The target is a CSD domain-containing protein.

Target sequence: MPTGTVKWFNTTKGYGFIAPEGGGSDVFVHISAVERSGLTGLADDQKVSFELAEGRDGRQMASDLKLL

Starting nanobody (both chains are numbered sequentially, without an antibody scheme): QVQLVESGGGLVQTGGSLRLSCAASGRSIRDYIMGWFRQAPGKEREFVSSILVAYDLTFYANSVKGRFTISRDNAKNTVYLQMNSLKAEDTAVYYCAAFSERTRDLEDVKNAAYWGQGTQVTVSS

All structures and binding effects here are computed, and it would take experiments to confirm them.

## Mutant 1

With R102->D and L106->I in CDR3, the nanobody is predicted to bind better. R102 forms a salt bridge with target D26 but sits near the like charge of target K7. D102 reverses this, pairing with K7 while lying near D26, and adds a backbone hydrogen bond to target W8. L106 packs against target Y15, whereas I106 only grazes Y15 and K13. The charge reversal is a plausible cause, though neither replacement is tried alone. This mutant becomes the current lead.

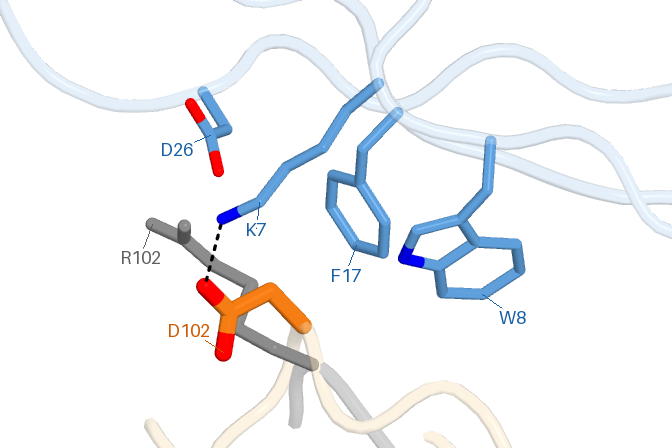
R102->D beside target K7, W8, F17 and D26, with the old side chain gray, the new one orange and target residues blue. In every panel, a dashed line is a polar contact in that particular model; the text follows the consensus of the predictions, so the two can differ.

## Mutant 2

R30->T in CDR1 plus Y55->N in CDR2 reduces predicted binding. R30 contacts target D57 and makes a backbone hydrogen bond to target R59, while T30 holds no lasting contact. Y55 lies against target F28, R59 and M61. The smaller N55 keeps F28 and hydrogen bonds to R59, but covers less surface. Binder D31 also loses its salt bridge to R59. Either replacement could be responsible, and neither is kept.

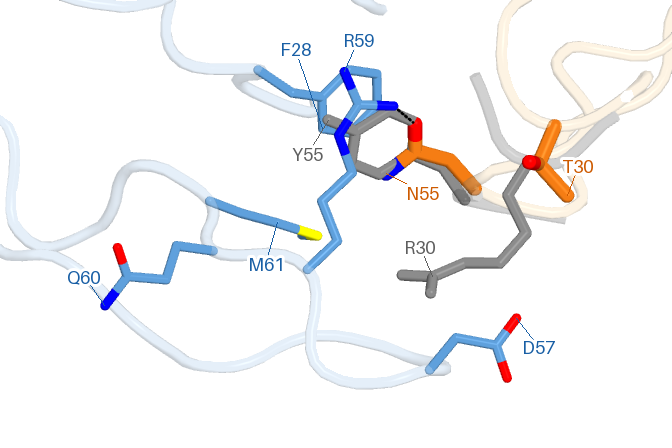
Y55->N and R30->T with target F28, D57, R59, Q60 and M61.

## Mutant 3

Predicted binding is essentially unchanged by F59->E in CDR2 together with D102->H. E59 gives up the phenylalanine's packing on target Y15 but forms a salt bridge with target K13. H102 loses the bridge to target K7, instead packing against target F17 and D26 and hydrogen bonding to D26. Gains and losses may cancel, and the current lead stays.

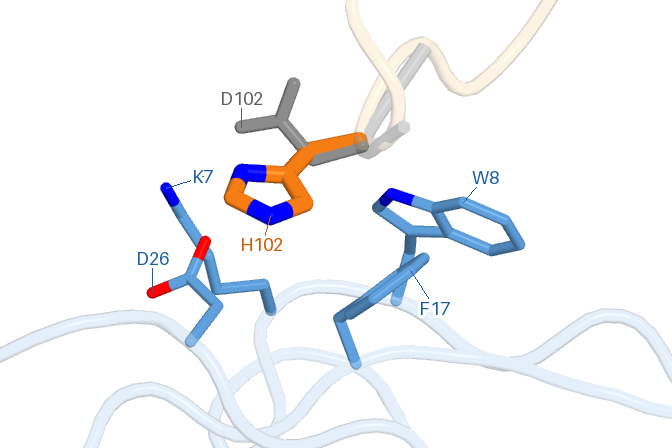
D102->H with target K7, W8, F17 and D26.

## Mutant 4

F59->I on its own is predicted to bind worse. The phenylalanine rests against target K13 and Y15, but isoleucine reaches only K13. Losing Y15 may cost something in this background, even as binder R30 gains packing on target R59 and binder Y55 gains a hydrogen bond to the backbone of target Q60. The replacement is not adopted here.

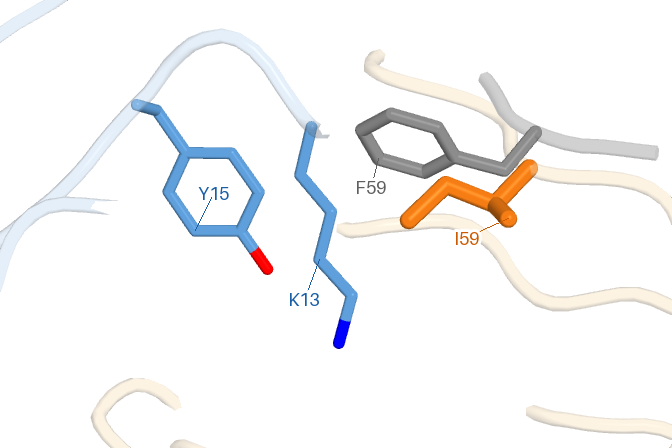
F59->I next to target K13 and Y15.

## Mutant 5

I33->T in CDR1 improves predicted binding. I33 only brushes target Y15, and the smaller, more polar T33 has no persistent target contact, so the contacts don't explain the gain. An effect on the nanobody's own loops is possible. T33 joins D102 and I106 in the current lead.

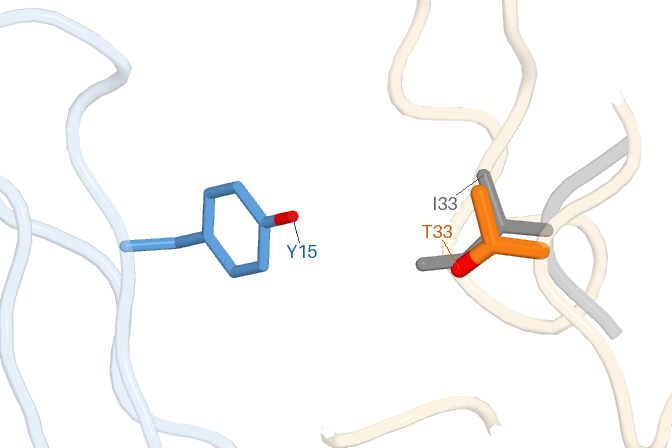
I33->T near target Y15.

## Mutant 6

F59->I, now alongside T33, leaves predicted binding about the same. Again the side chain keeps target K13 and loses target Y15, while binder Y55 and R104 pick up hydrogen bonds involving target Q60 and K13, respectively. Since the same local loss gives a different result from mutant 4, the ring's value seems to depend on its background. The current lead retains F59.

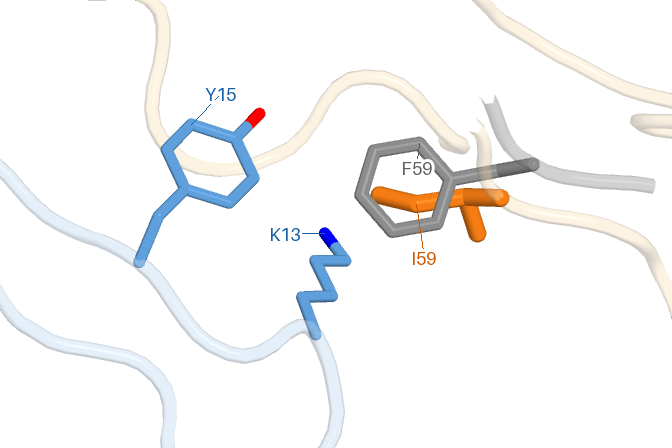
F59->I with target K13 and Y15.

## Mutant 7

Combining L52->Y and F59->H in CDR2 makes no real difference to predicted binding. L52 packs against target Y15 and F28, and the larger Y52 also reaches target F17. H59 loses Y15 but stays against target K13 and hydrogen bonds to its backbone. Meanwhile, binder Y55 trades target M61 for G55 and R56. The extra aromatic contact comes with no net benefit, and the pair is set aside.

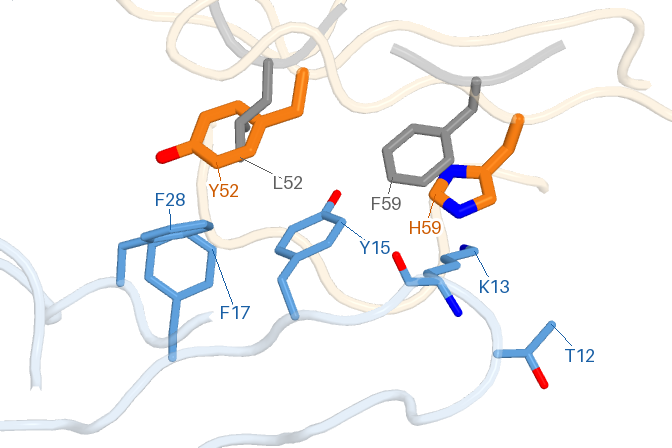
L52->Y and F59->H with target T12, K13, Y15, F17 and F28.

## Mutant 8

A112->V in CDR3 has no clear effect on predicted binding. Neither side chain makes steady contact with the target, so the added bulk probably has nothing there to pack against. Binder I106 settles against target K13, to no evident advantage. The current lead keeps A112.

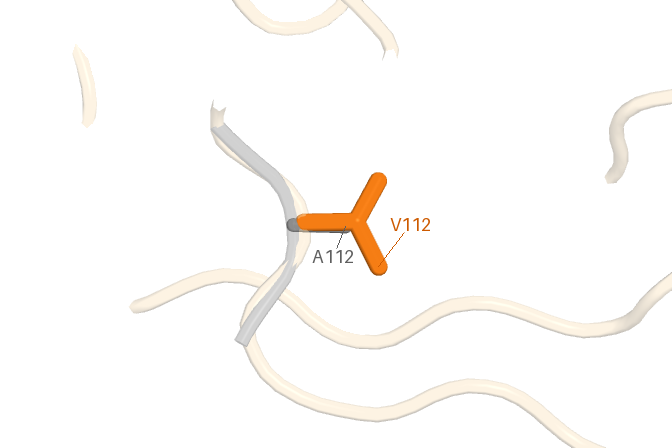
A112->V, with no target residue close enough to draw.

## Mutant 9

With S28->T in CDR1, predicted binding is unchanged. Threonine keeps the hydroxyl and adds a methyl group, a mild change at a position where neither residue engages the target. S28 stays.

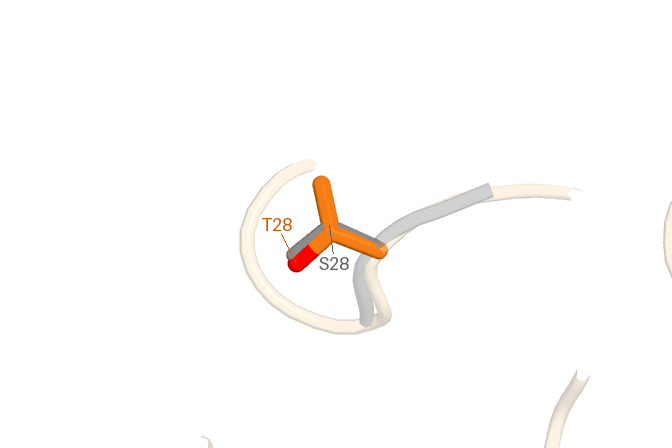
S28->T, with no target residue near enough to show.

## Mutant 10

The mutant carrying L52->F and R104->K is predicted to bind much worse. Like tyrosine earlier, F52 adds target F17 to its contacts with Y15 and F28. In CDR3, K104 still packs against target W8 but loses the arginine's salt bridge to target D44. Lysine has the same charge, but is shorter and lacks the broad guanidinium group. Because a ring at 52 is tolerated in mutant 7, the lost bridge is the likelier cause, though it is not isolated. Both replacements are dropped.

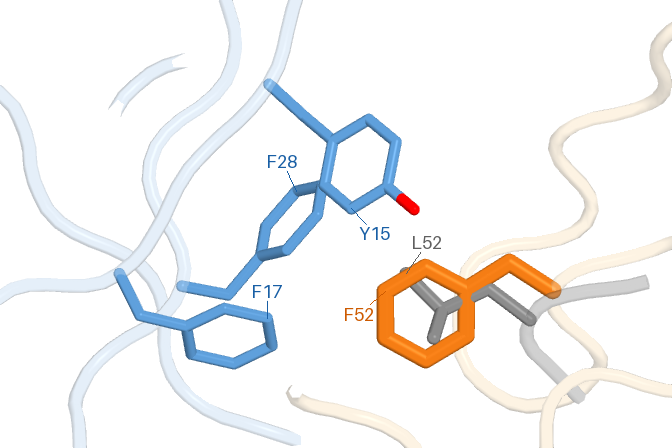
L52->F among target Y15, F17 and F28.

## Mutant 11

T103->D with I106->V, both in CDR3, leaves predicted binding roughly where it was. T103 skims target W8 and Y15, and D103 skims only W8. Position 106 exchanges a faint contact with Y15 for one with target K13. These residues appear to lie at the interface's edge, with little to lose. The current lead is unchanged.

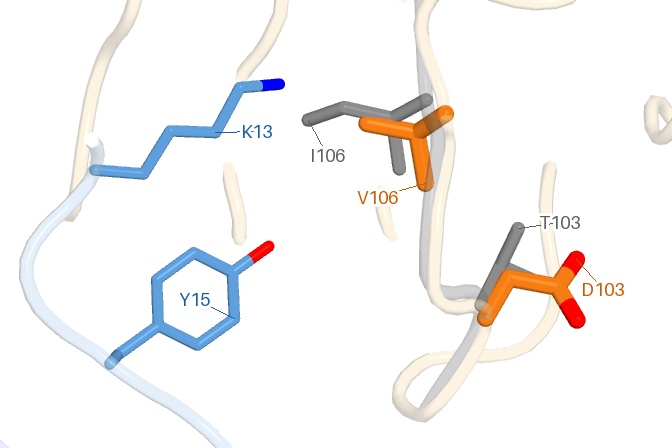
T103->D and I106->V with target K13 and Y15.

## Mutant 12

Predicted binding is reduced by D31->L in CDR1 plus A54->L in CDR2. L31 cannot make the aspartate's salt bridge to target R59 and loses steady contact altogether. L54 packs against R59, as alanine does, and adds a backbone hydrogen bond to it, but binder R30 loses its own. Removing a charge partner while adding bulk may disturb the fit around this arginine. Neither replacement is kept.

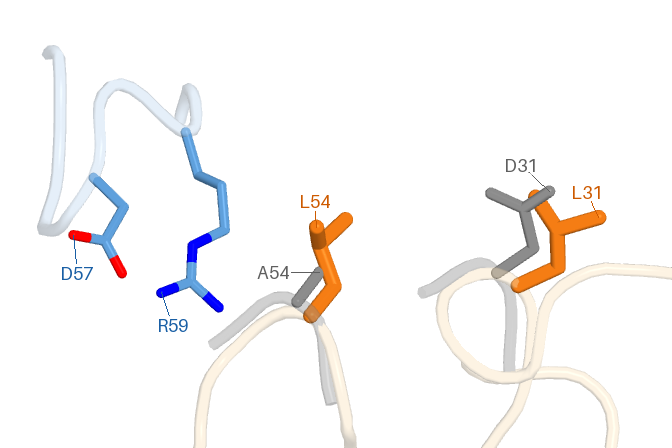
A54->L and D31->L with target D57 and R59.

## Mutant 13

Y55->M together with D102->W is predicted to bind worse. The flexible M55 retains target F28 but loses the tyrosine's packing on target R59 and M61. W102 keeps the backbone hydrogen bond to target W8 and contacts target F17 and D26, but cannot form a salt bridge with target K7. Both losses could contribute, and the current lead stands.

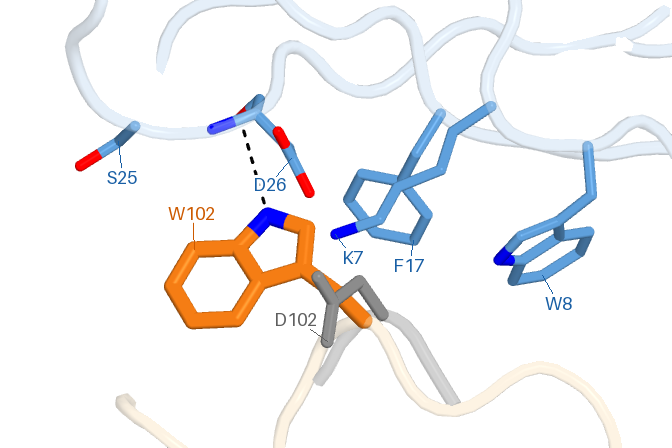
D102->W with target K7, W8, F17, S25 and D26.

## Mutant 14

Pairing F59->I with F99->I in CDR3 improves predicted binding. I59 once more keeps target K13 and loses target Y15, and binder Y55 hydrogen bonds to the backbone of target Q60. Position 99 has no steady target contact before or after. F59->I alone is neutral on this same background in mutant 6, which points to F99->I or the combination, although the contacts don't show why. Both replacements enter the current lead.

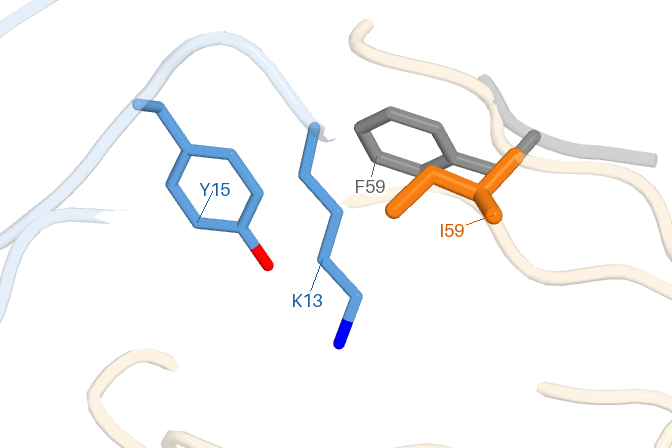
F59->I beside target K13 and Y15.

## Mutant 15

D108->N in CDR3 leaves predicted binding about the same. It removes a negative charge while preserving shape, and neither residue has a lasting target contact. That charge seems to matter little to the interface, and D108 remains.

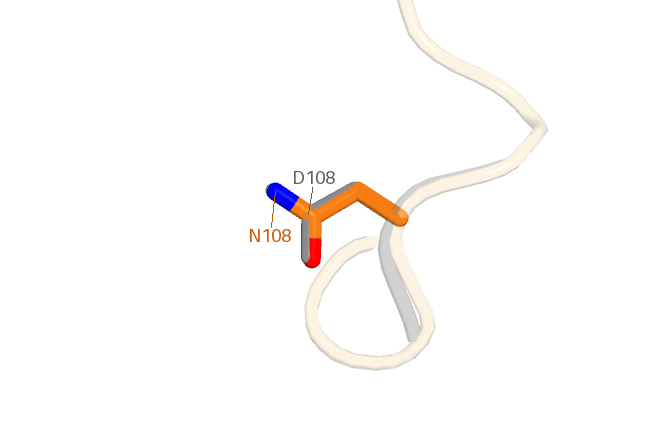
D108->N, with no target residue within drawing range.

## Mutant 16

S28->T, repeated with I59 and I99 present, again gives no appreciable change in predicted binding. The position still makes no steady contact with the target, and the current lead keeps its serine.

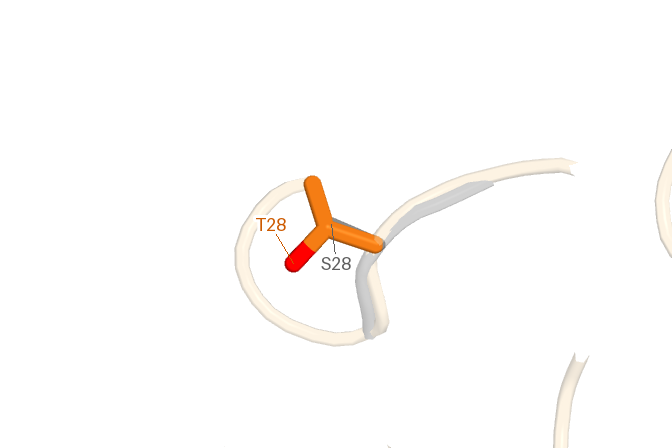
S28->T, with no target residue close enough to include.

## Mutant 17

With D102->S and I106->R, predicted binding is sharply reduced. S102 hydrogen bonds to target K7 and D26 and keeps the contacts with target W8 and F17, but the K7 salt bridge is gone. R106 hydrogen bonds to target Y15, placing a positive charge where isoleucine grazes Y15 and target K13. Together they make CDR3 more positive near two target lysines, which may outweigh the new hydrogen bonds. Both are discarded.

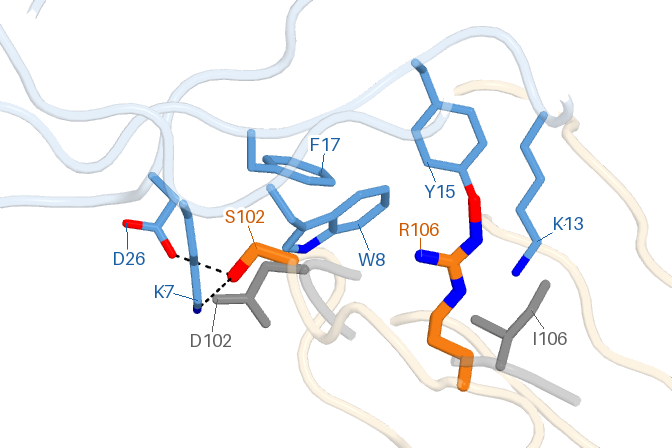
D102->S and I106->R with target K7, W8, K13, Y15, F17 and D26.

## Mutant 18

D102->W by itself is predicted to bind worse. Tryptophan preserves the backbone hydrogen bond to target W8 and the packing on target F17 and D26, and it removes the like-charge clash with D26. Binder D31 also regains its bridge to target R59. Still, the salt bridge to target K7 is lost, suggesting that this charge pair is worth more here than a large ring. D102 stays.

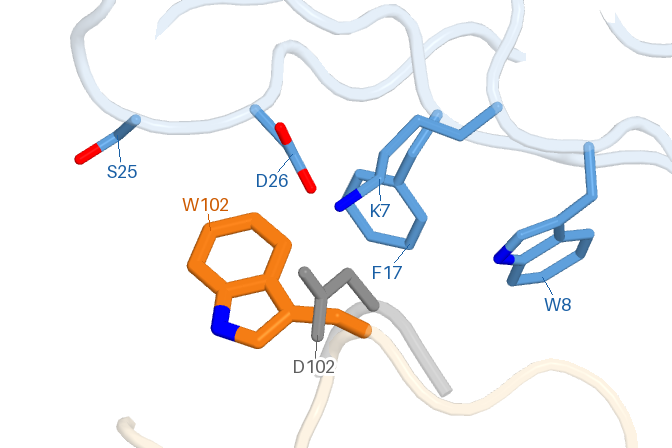
D102->W among target K7, W8, F17, S25 and D26.

## Mutant 19

E101->R plus I106->T in CDR3 reduces predicted binding. E101 forms a salt bridge with target R59, whereas R101, now sharing that residue's charge, only brushes target F17 and D26. Binder R30 also loses its backbone hydrogen bond to R59. T106 barely reaches target K13, so the charge reversal is the more likely cause, though it is not tried separately. Neither replacement is carried forward.

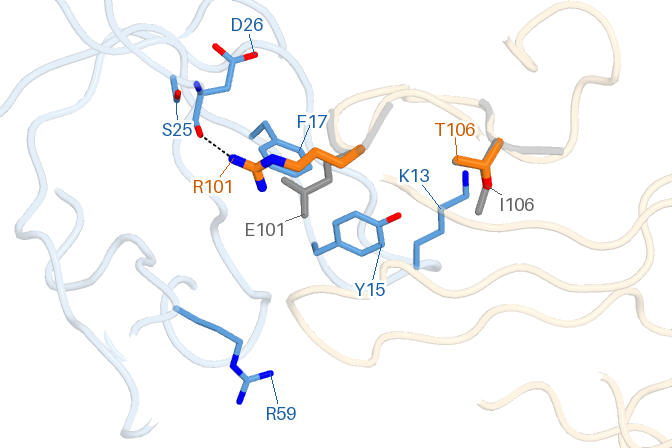
E101->R and I106->T with target K13, Y15, F17, S25, D26 and R59.

## Final design and target preferences

The best design overall is mutant 14, carrying I33->T, F59->I, F99->I, R102->D and L106->I. It is predicted to bind much better than the starting nanobody, with a confidently modelled interface.

Final sequence: QVQLVESGGGLVQTGGSLRLSCAASGRSIRDYTMGWFRQAPGKEREFVSSILVAYDLTIYANSVKGRFTISRDNAKNTVYLQMNSLKAEDTAVYYCAAISEDTRDIEDVKNAAYWGQGTQVTVSS

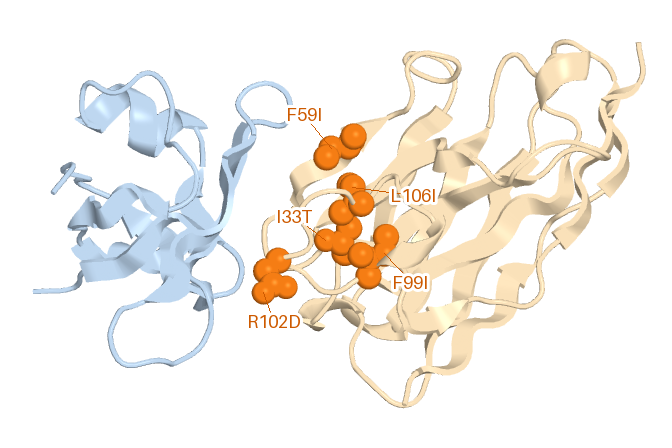
The final complex, with the target pale blue, the binder pale orange and side chains that differ from the start shown as orange spheres.

The predictions favor a hydrophobic CDR2 against the target's exposed aromatic surface. Binder L52 and L57 cover target Y15 and F28, while the broad ring of Y55 spans target F28, R59 and M61, and the small A54 fits against R59.

Around that patch, they favor matched charges: an acid at 102 for target K7, an acid at 101 for target R59, and arginine at 104 to lie against target W8 and reach D44. Binder R30, D56 and E107 pair with target D57, R56 and K13, respectively, though the last two pairings are never varied. Position 59 accepts several side chains depending on its background. T33 and I99 accompany predicted gains without steady target contact, so positions outside the interface deserve attention too.

The predictions argue against tryptophan at 102 and, from paired replacements only, against giving up the ring at 55, shortening R104 to lysine, stripping charge partners from target R59, or adding positive charge at 101 or 106.